User: The target is bacterial methylated-DNA--protein-cysteine methyltransferase.

Target sequence: MTSIQYYDSPLGRMLMAADELGLSGLWFEGSKYYADRLPAGYLEQKTEILSAGKRWLDLYFGGQKPDFLPPLHPEGTAFQKSVWDILLEIPYGKTISYGEIAGHIALKQGISRMSAQAVGGAVGRNPISIIIPCHRVVGADGSLTGYAGGLDRKIKLLELEHSAIGL

Starting minibinder: SREEEIERLKRQIAQIEKLLKNLKERYEKLMKSGKLSEEEKKEVEKKYKRHRRWLERGLELAKRKLKKLQ

The two are predicted to dock like this:
């Protein structure tokens, strides 16, 4: 059973989705893959997992580094999930490049090279905005390149992470 | 609908105002704590002003959108 709730963030309204295993979606309204793979028959209702997601977002937009992670259950290919797992390791306030992610996957899979373009496709398909921090991925020259929620939001998320008061 | 958008903007404005209040309270508490060096106080003040401005810009935009619908 998939449940949904909305969250009215400083950057606009977000849709949250969760099943019994974890958060399955978190999208800014109007995002490129908005509500992708959201099952038919979802219910708008409060759940413990959705409440944990709201608490996480309250801390994040309050300028704090959240000290917990809600359960996550993103749907995707094995490759997409491997990319998203690497994104989860990007520290708050830090960025990495698409090429660096590709290098990590190549090493882990025992292959000589992984396409940064293929990585970019997976990064853009991230179904759990902010909590899986695809906004922290940039080009090798620091260029922002793209963001499913729009480049304005990507800029603002990165700015927020540099303005946070420690604690 | 237009009415639904008005209510969404009102909730967004309320959330930003809550975040501003909580940020100010956290900042004041930290500055009064006696736990910060002078260098750390300067850094905290700089970050507080940046985060405050970040929220204020969002508040301004949301209020302008609401005014246009009313």
């Amino acid at each position: 059973m998939t449940s949904i709730q909305y969250y009215d963030s400083p950057l606009g309204r977000m849709l949250m989705a969760a099943d019994e295993l974890g958060l399955s979606g978190l999208w800014f309204e109007g995002s490129k893959y908005y509500a992708d793979r959201l099952p038919a028959g979802y219910l708008e209702q409060k759940t413990e997992i959705l409440s944990a997601g709201k608490r996480w977002l309250d801390l994040y937009f309050g300028g704090q580094k959240p000290d917990f992670l809600p359960p996550l259950h993103p749907e995707g290919t094995a490759f997409q999930k491997s990319v998203w797992d690497i994104l989860l390791e990007i520290p708050y306030g830090k960025t990495i490049s698409y090429g660096e992610i590709a290098g990590h996957i190549a090493l882990k899979q025992g292959i000589s090279r992984m396409s940064a373009q293929a990585v970019g496709g997976a990064v853009g398909r991230n179904p759990i905005s902010i909590i899986i921090p695809c906004h922290r991925v940039v080009g090798a020259d620091g260029s922002l390149t793209g963001y499913a929620g729009g480049l304005d939001r990507k800029i603002k998320l990165l700015e927020l992470e540099h303005s946070a008061i420690g604690l | 609908s237009r009415e639904e958008e008005i209510e969404r903007l009102k909730r967004q404005i309320a959330q930003i105002e809550k975040l501003l209040k909580n940020l100010k309270e956290r900042y004041e508490k930290l500055m009064k704590s006696g736990k910060l060096s002078e260098e750390e106080k300067k850094e905290v003040e700089k970050k507080y002003k940046r985060h405050r401005r970040w929220l204020e810009r969002g508040l301004e935009l949301a209020k302008r959108k609401l005014k246009k619908l009313q």

All structures and binding effects here come from computation rather than measurement.

The first step is the binder mutation W54N. How does it fare?

Expert: It ranks far lower than the starting design, which remains the reference. W54, on the binder's second helix, lies against target P10, L11, F61, K156 and L160 and hydrogen-bonds to the K156 backbone. With asparagine, the binder cannot be placed reliably. A small polar side chain probably cannot cover this largely hydrophobic patch.

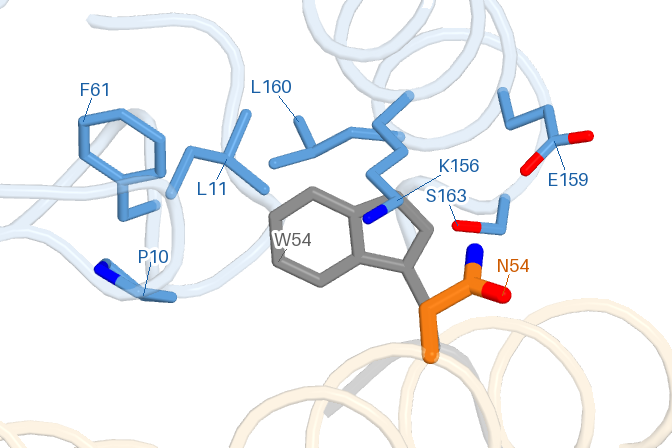
W54N near target P10, L11, F61, K156 and L160, with the old side chain gray, the new one orange and target residues blue. The close-ups each come from a single predicted structure, whose polar contacts are dashed; the description keeps to bonds found in a majority of the models.

User: What about V44I, on the same helix?

Expert: The ranking hardly moves, so the reference stays. Valine and isoleucine both just graze target I165, and the extra carbon finds nothing new to touch.

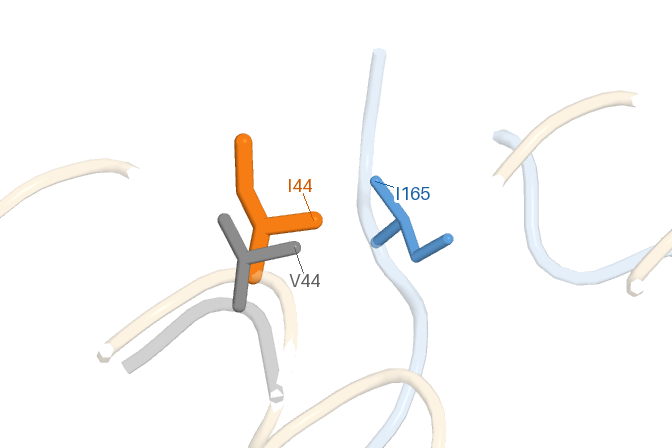
V44I beside target I165.

User: What does Q15S/I16K do on the first helix?

Expert: The pair ranks lower. Q15 hydrogen-bonds to target Y7 and D58, whereas serine bonds to the target's D8 backbone. Lysine keeps I16's contact with target P10 and adds a backbone hydrogen bond, but binder W54 loses target F61. The new bonds apparently do not repay the losses, though neither mutation can be blamed alone.

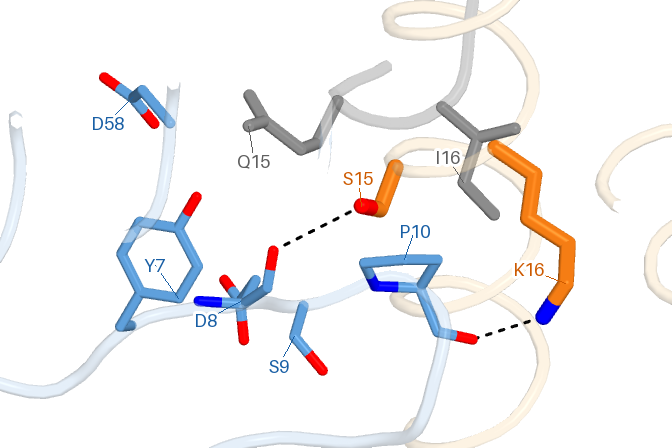
Q15S/I16K with target Y7, D8, P10 and D58.

User: And R11N/G58F, one on each helix?

Expert: This ranks higher and becomes the reference. G58 has no stable contact, while phenylalanine rests against target P10, L11 and K156. N11 still touches target D8 but gives up arginine's salt bridge. Covering more of the patch beside binder W54 plausibly helps, although this step does not separate the two mutations.

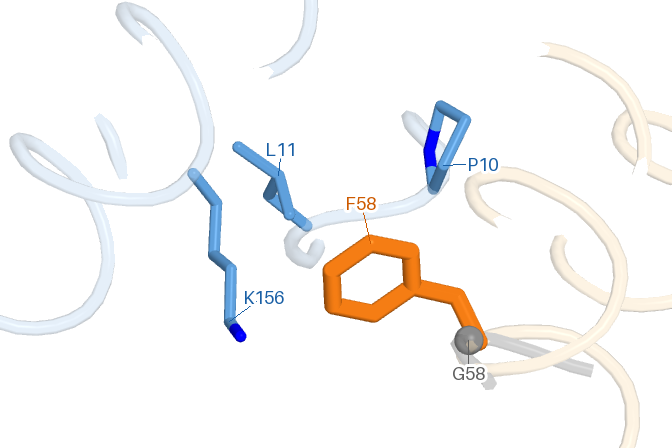
G58F with target P10, L11 and K156.

User: How does L23A compare with that reference?

Expert: It ranks higher and is carried forward. On the first helix, leucine only brushes target G62 and I165, and alanine brushes just G62. Meanwhile binder H51 gains a hydrogen bond to the target's G63 backbone and loses contact with L160. The smaller side chain may let its neighbours settle better against the target loop.

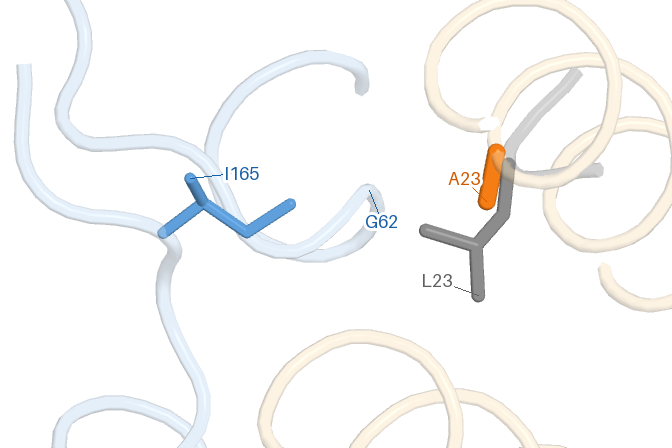
L23A near target G62 and I165.

User: What happens with Q12L/L19Y?

Expert: The design ranks far lower. On the first helix, Q12's hydrogen bonds to the target backbone at S9 and P10 give way to a leucine contact with target D58. L19's packing against target P10, D58 and F61 is replaced by a tyrosine hydrogen bond to the G63 backbone. The binder sits differently, suggesting that one or both original residues help position it.

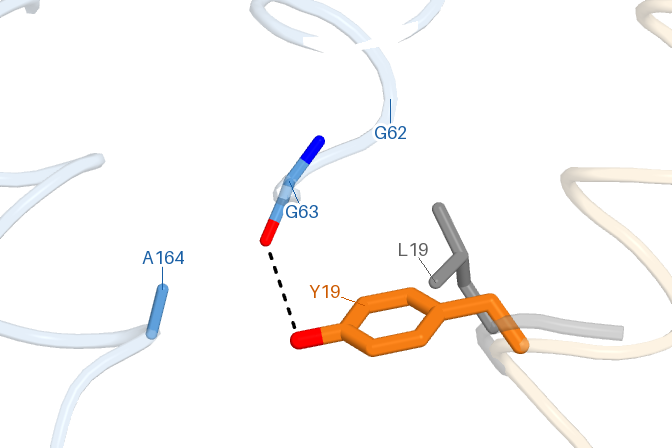
L19Y with target G62, G63 and A164, the old binder overlaid on the new pose.

User: And L19Q alone?

Expert: That also ranks far lower. Leucine nestles against target P10, D58 and F61, while the glutamine variant has no trustworthy predicted placement. A polar amide is probably a poor partner for the proline and phenylalanine rings.

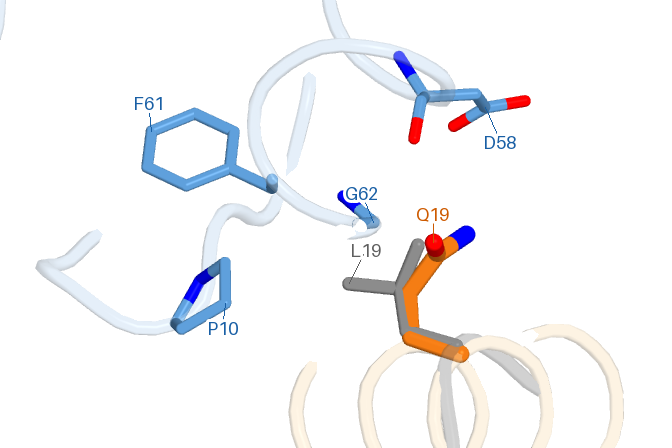
L19Q overlaid on the earlier design's pose, with target P10, D58, F61 and G62.

User: How does R50F do on the second helix?

Expert: It ranks lower. Arginine hydrogen-bonds to the target's H162 backbone and touches S163. Phenylalanine cannot make that bond and leans on target E159, L160 and S163. The binder also shifts, its R8 trading a salt bridge with target E29 for one with D58. The added packing may come at the expense of the overall fit.

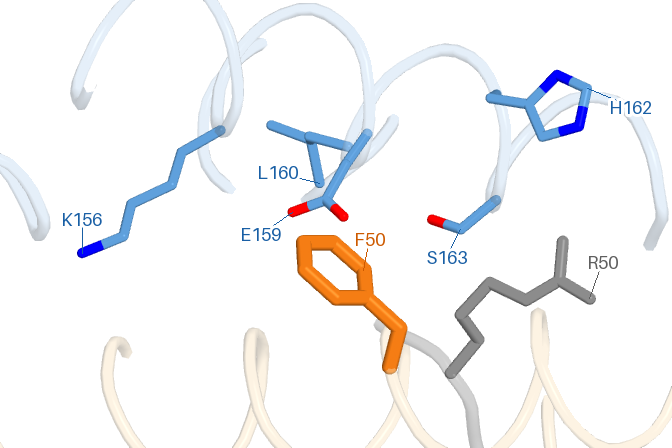
R50F with target E159, L160, H162 and S163.

User: What about R26Y on the first helix?

Expert: R26Y ranks higher and joins the reference. Arginine hydrogen-bonds to the target's G62 backbone and touches Q64. Tyrosine drops the bond but lies against both Q64 and I165. Binder L30, E43 and V44 gain contacts with target I165, L167 and G166 respectively, though binder V44 and K47 lose I165. Broader coverage of the target's nonpolar tail is a likely explanation.

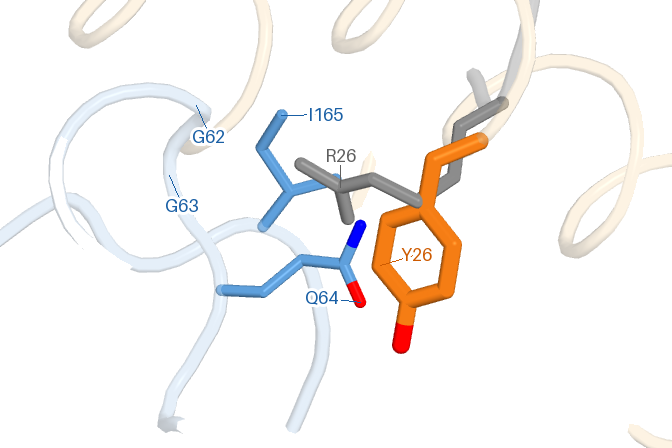
R26Y with target G62, Q64 and I165.

User: What does reversing a charge with R57E do?

Expert: The two designs rank about level, and R57 stays. This second-helix position swaps a salt bridge with target E159 for one with target K156. With both charges within reach, one pairing seems to substitute for the other.

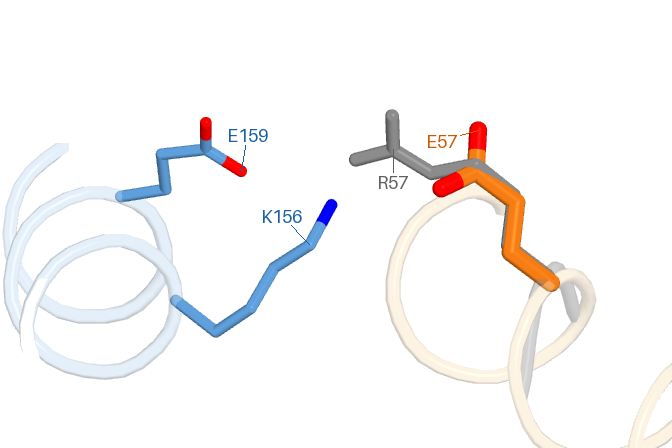
R57E with target K156 and E159.

User: And Y48I/R50H on that helix?

Expert: Together they rank far lower. Y48 sits against target I165, which isoleucine hardly reaches, while histidine keeps R50's contact with target S163. Binder E40 and E43 also lose target L167, and binder V44 loses G166. A looser hold on the tail may be responsible, but each mutation's share is unknown.

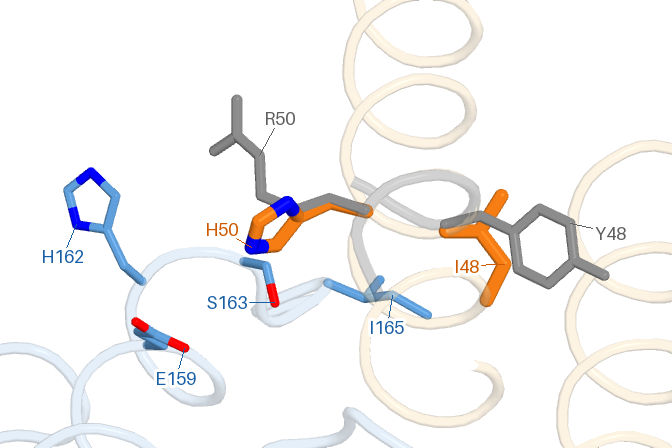
Y48I/R50H with target E159, H162, S163 and I165.

User: How does the neighbouring K47F fare?

Expert: It ranks far lower than the reference. Lysine touches target S163, and phenylalanine adds A164 and I165. However, binder E40, E43 and V44 again lose contacts with target G166 or L167. The ring may draw the tail into an arrangement that sacrifices packing at its tip.

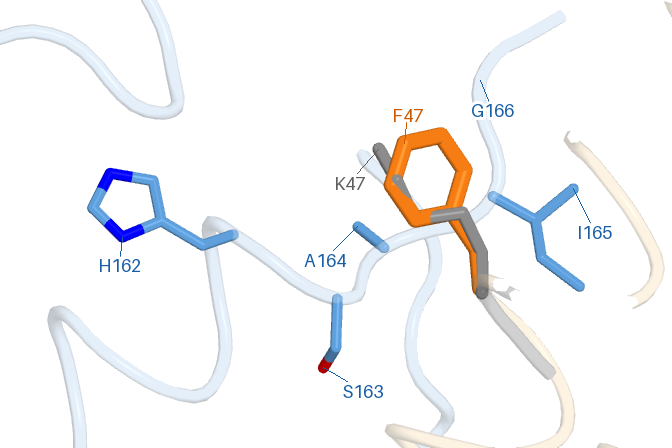
K47F with target S163, A164, I165 and G166.

User: What comes of Q12E/H51F?

Expert: This step ranks far lower. Binder Q12 hydrogen-bonds to the target backbone at S9 and P10. Binder H51 does so at F61 and G63 while tucked against G62, L160 and I165. Their replacements instead touch target L151 and E159 respectively. Neither phenylalanine nor charged glutamate has a side-chain hydrogen-bond donor, so either could disrupt backbone recognition.

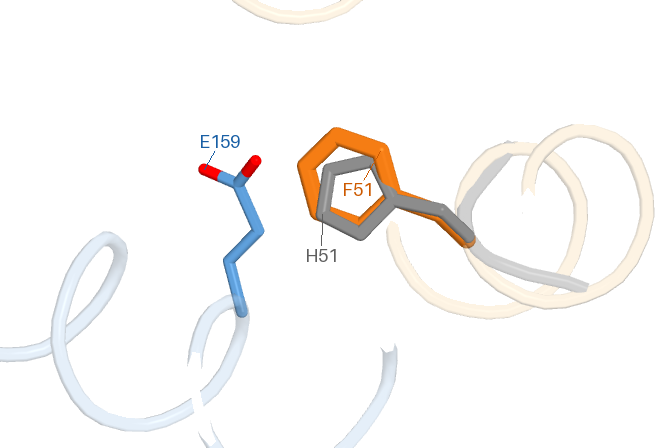
H51F with target E159, the old binder overlaid on the new pose.

User: What about E40I/Y48P on the second helix?

Expert: The variant ranks far lower. I40 loses glutamate's contact with target L167, and P48 only skims target I165, where tyrosine packs. Binder E43 and V44 lose tail contacts too. Proline may also distort the helix, though its effect is not isolated.

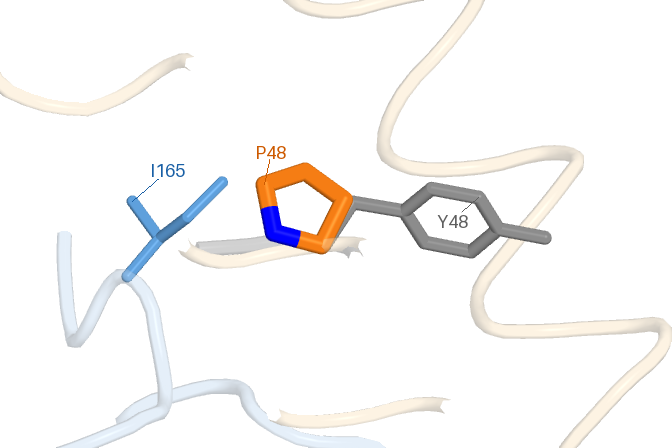
Y48P beside target I165.

User: And L19Q/E43D?

Expert: These rank far lower as well. Q19 here hydrogen-bonds to target Y7, D58 and the G62 backbone, but lacks leucine's contact with P10. The shorter D43 no longer reaches target L167. Since L19Q also fares badly alone, the new bonds probably cannot replace leucine's nonpolar fit.

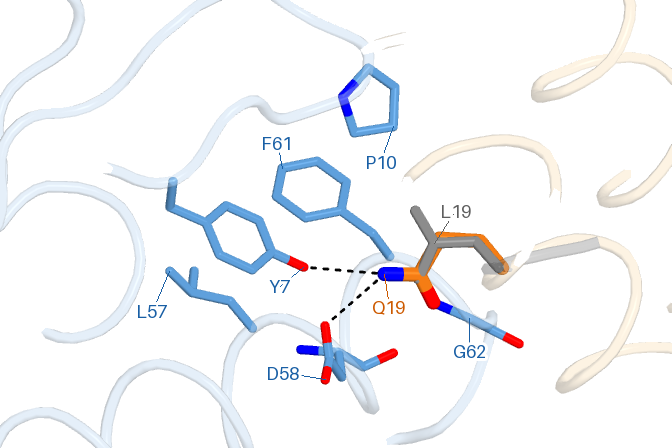
L19Q with target Y7, P10, D58, F61 and G62.

User: How does Q15Y compare?

Expert: Tyrosine ranks lower. It retains glutamine's hydrogen bonds to target Y7 and D58 and adds packing against P10 and D58. But binder K18 loses its salt bridge to target D58, binder L19 loses contact with that residue, and binder N11 leaves target D8. The ring seems to crowd its neighbours.

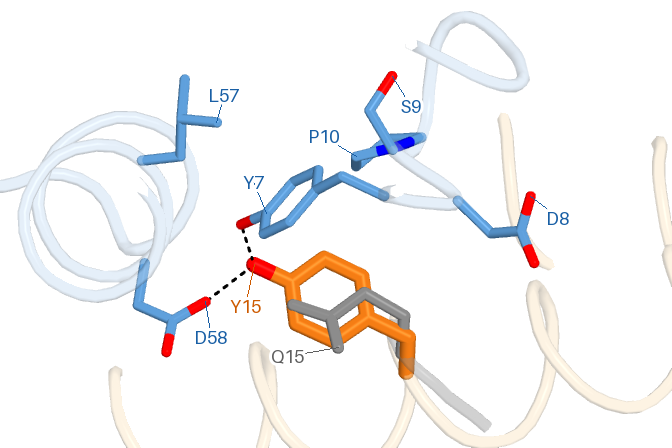
Q15Y with target Y7, D8, P10 and D58.

User: What does R50Y/F58E do?

Expert: It ranks about the same, leaving the reference unchanged. Y50 exchanges arginine's contact with target S163 for contacts with E159 and H162, including a hydrogen bond to the E159 backbone. Binder E58 touches target P10, L11 and K156 as phenylalanine does, and adds a salt bridge to K156. Elsewhere, binder Q12 loses its bond to target S9. Both mutations could be neutral, or their effects could cancel.

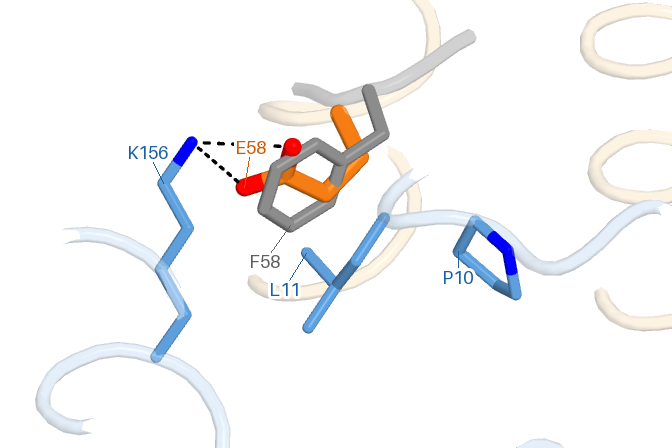
F58E with target P10, L11 and K156.

User: Which design is best overall, and what does this target want from a binder?

Expert: The best carries R11N/L23A/R26Y/G58F. It ranks far higher than the start, and its interface is predicted with confidence.

Its sequence is: SREEEIERLKNQIAQIEKLLKNAKEYYEKLMKSGKLSEEEKKEVEKKYKRHRRWLERFLELAKRKLKKLQ

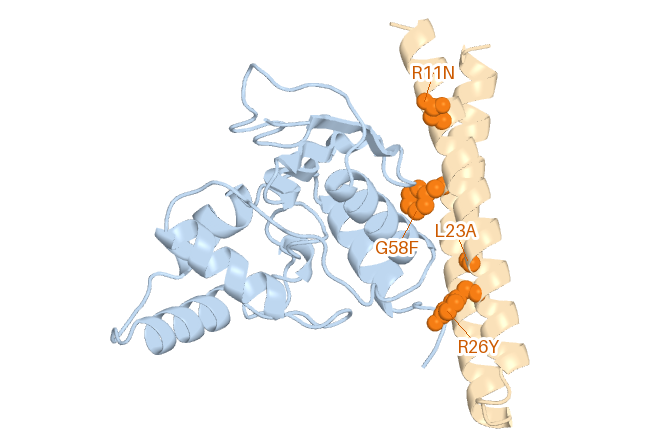
The whole final complex, with the target pale blue, the binder pale orange and side chains that differ from the start as orange spheres.

The predictions favor a hydrophobic centre, with binder L19 and W54 covering the target patch around P10, L11, F61 and L160. Binder F58 extends that cover, although it arrives together with N11, and glutamate there does about as well alongside Y50.

Around this centre, they favor well-fitted hydrogen-bonding side chains: binder Q12 and H51 for the target's backbone, and Q15 for target Y7 and D58. The evidence for Q12 and H51 comes only from paired mutations.

They also favor covering the target's tail from I165 to L167, using binder aromatics Y26 and Y48 supported by L30, E40, E43 and V44. Small alanine is preferred over leucine at binder position 23, while 44 accepts valine or isoleucine and 57 accepts either charge.

The predictions argue against polar amides at binder positions 19 and 54, bulky rings at 15 and 47, phenylalanine at 50, and changes that release the tip of the target's tail. Extra contacts at one position can still accompany weaker predicted binding when neighbouring residues lose theirs.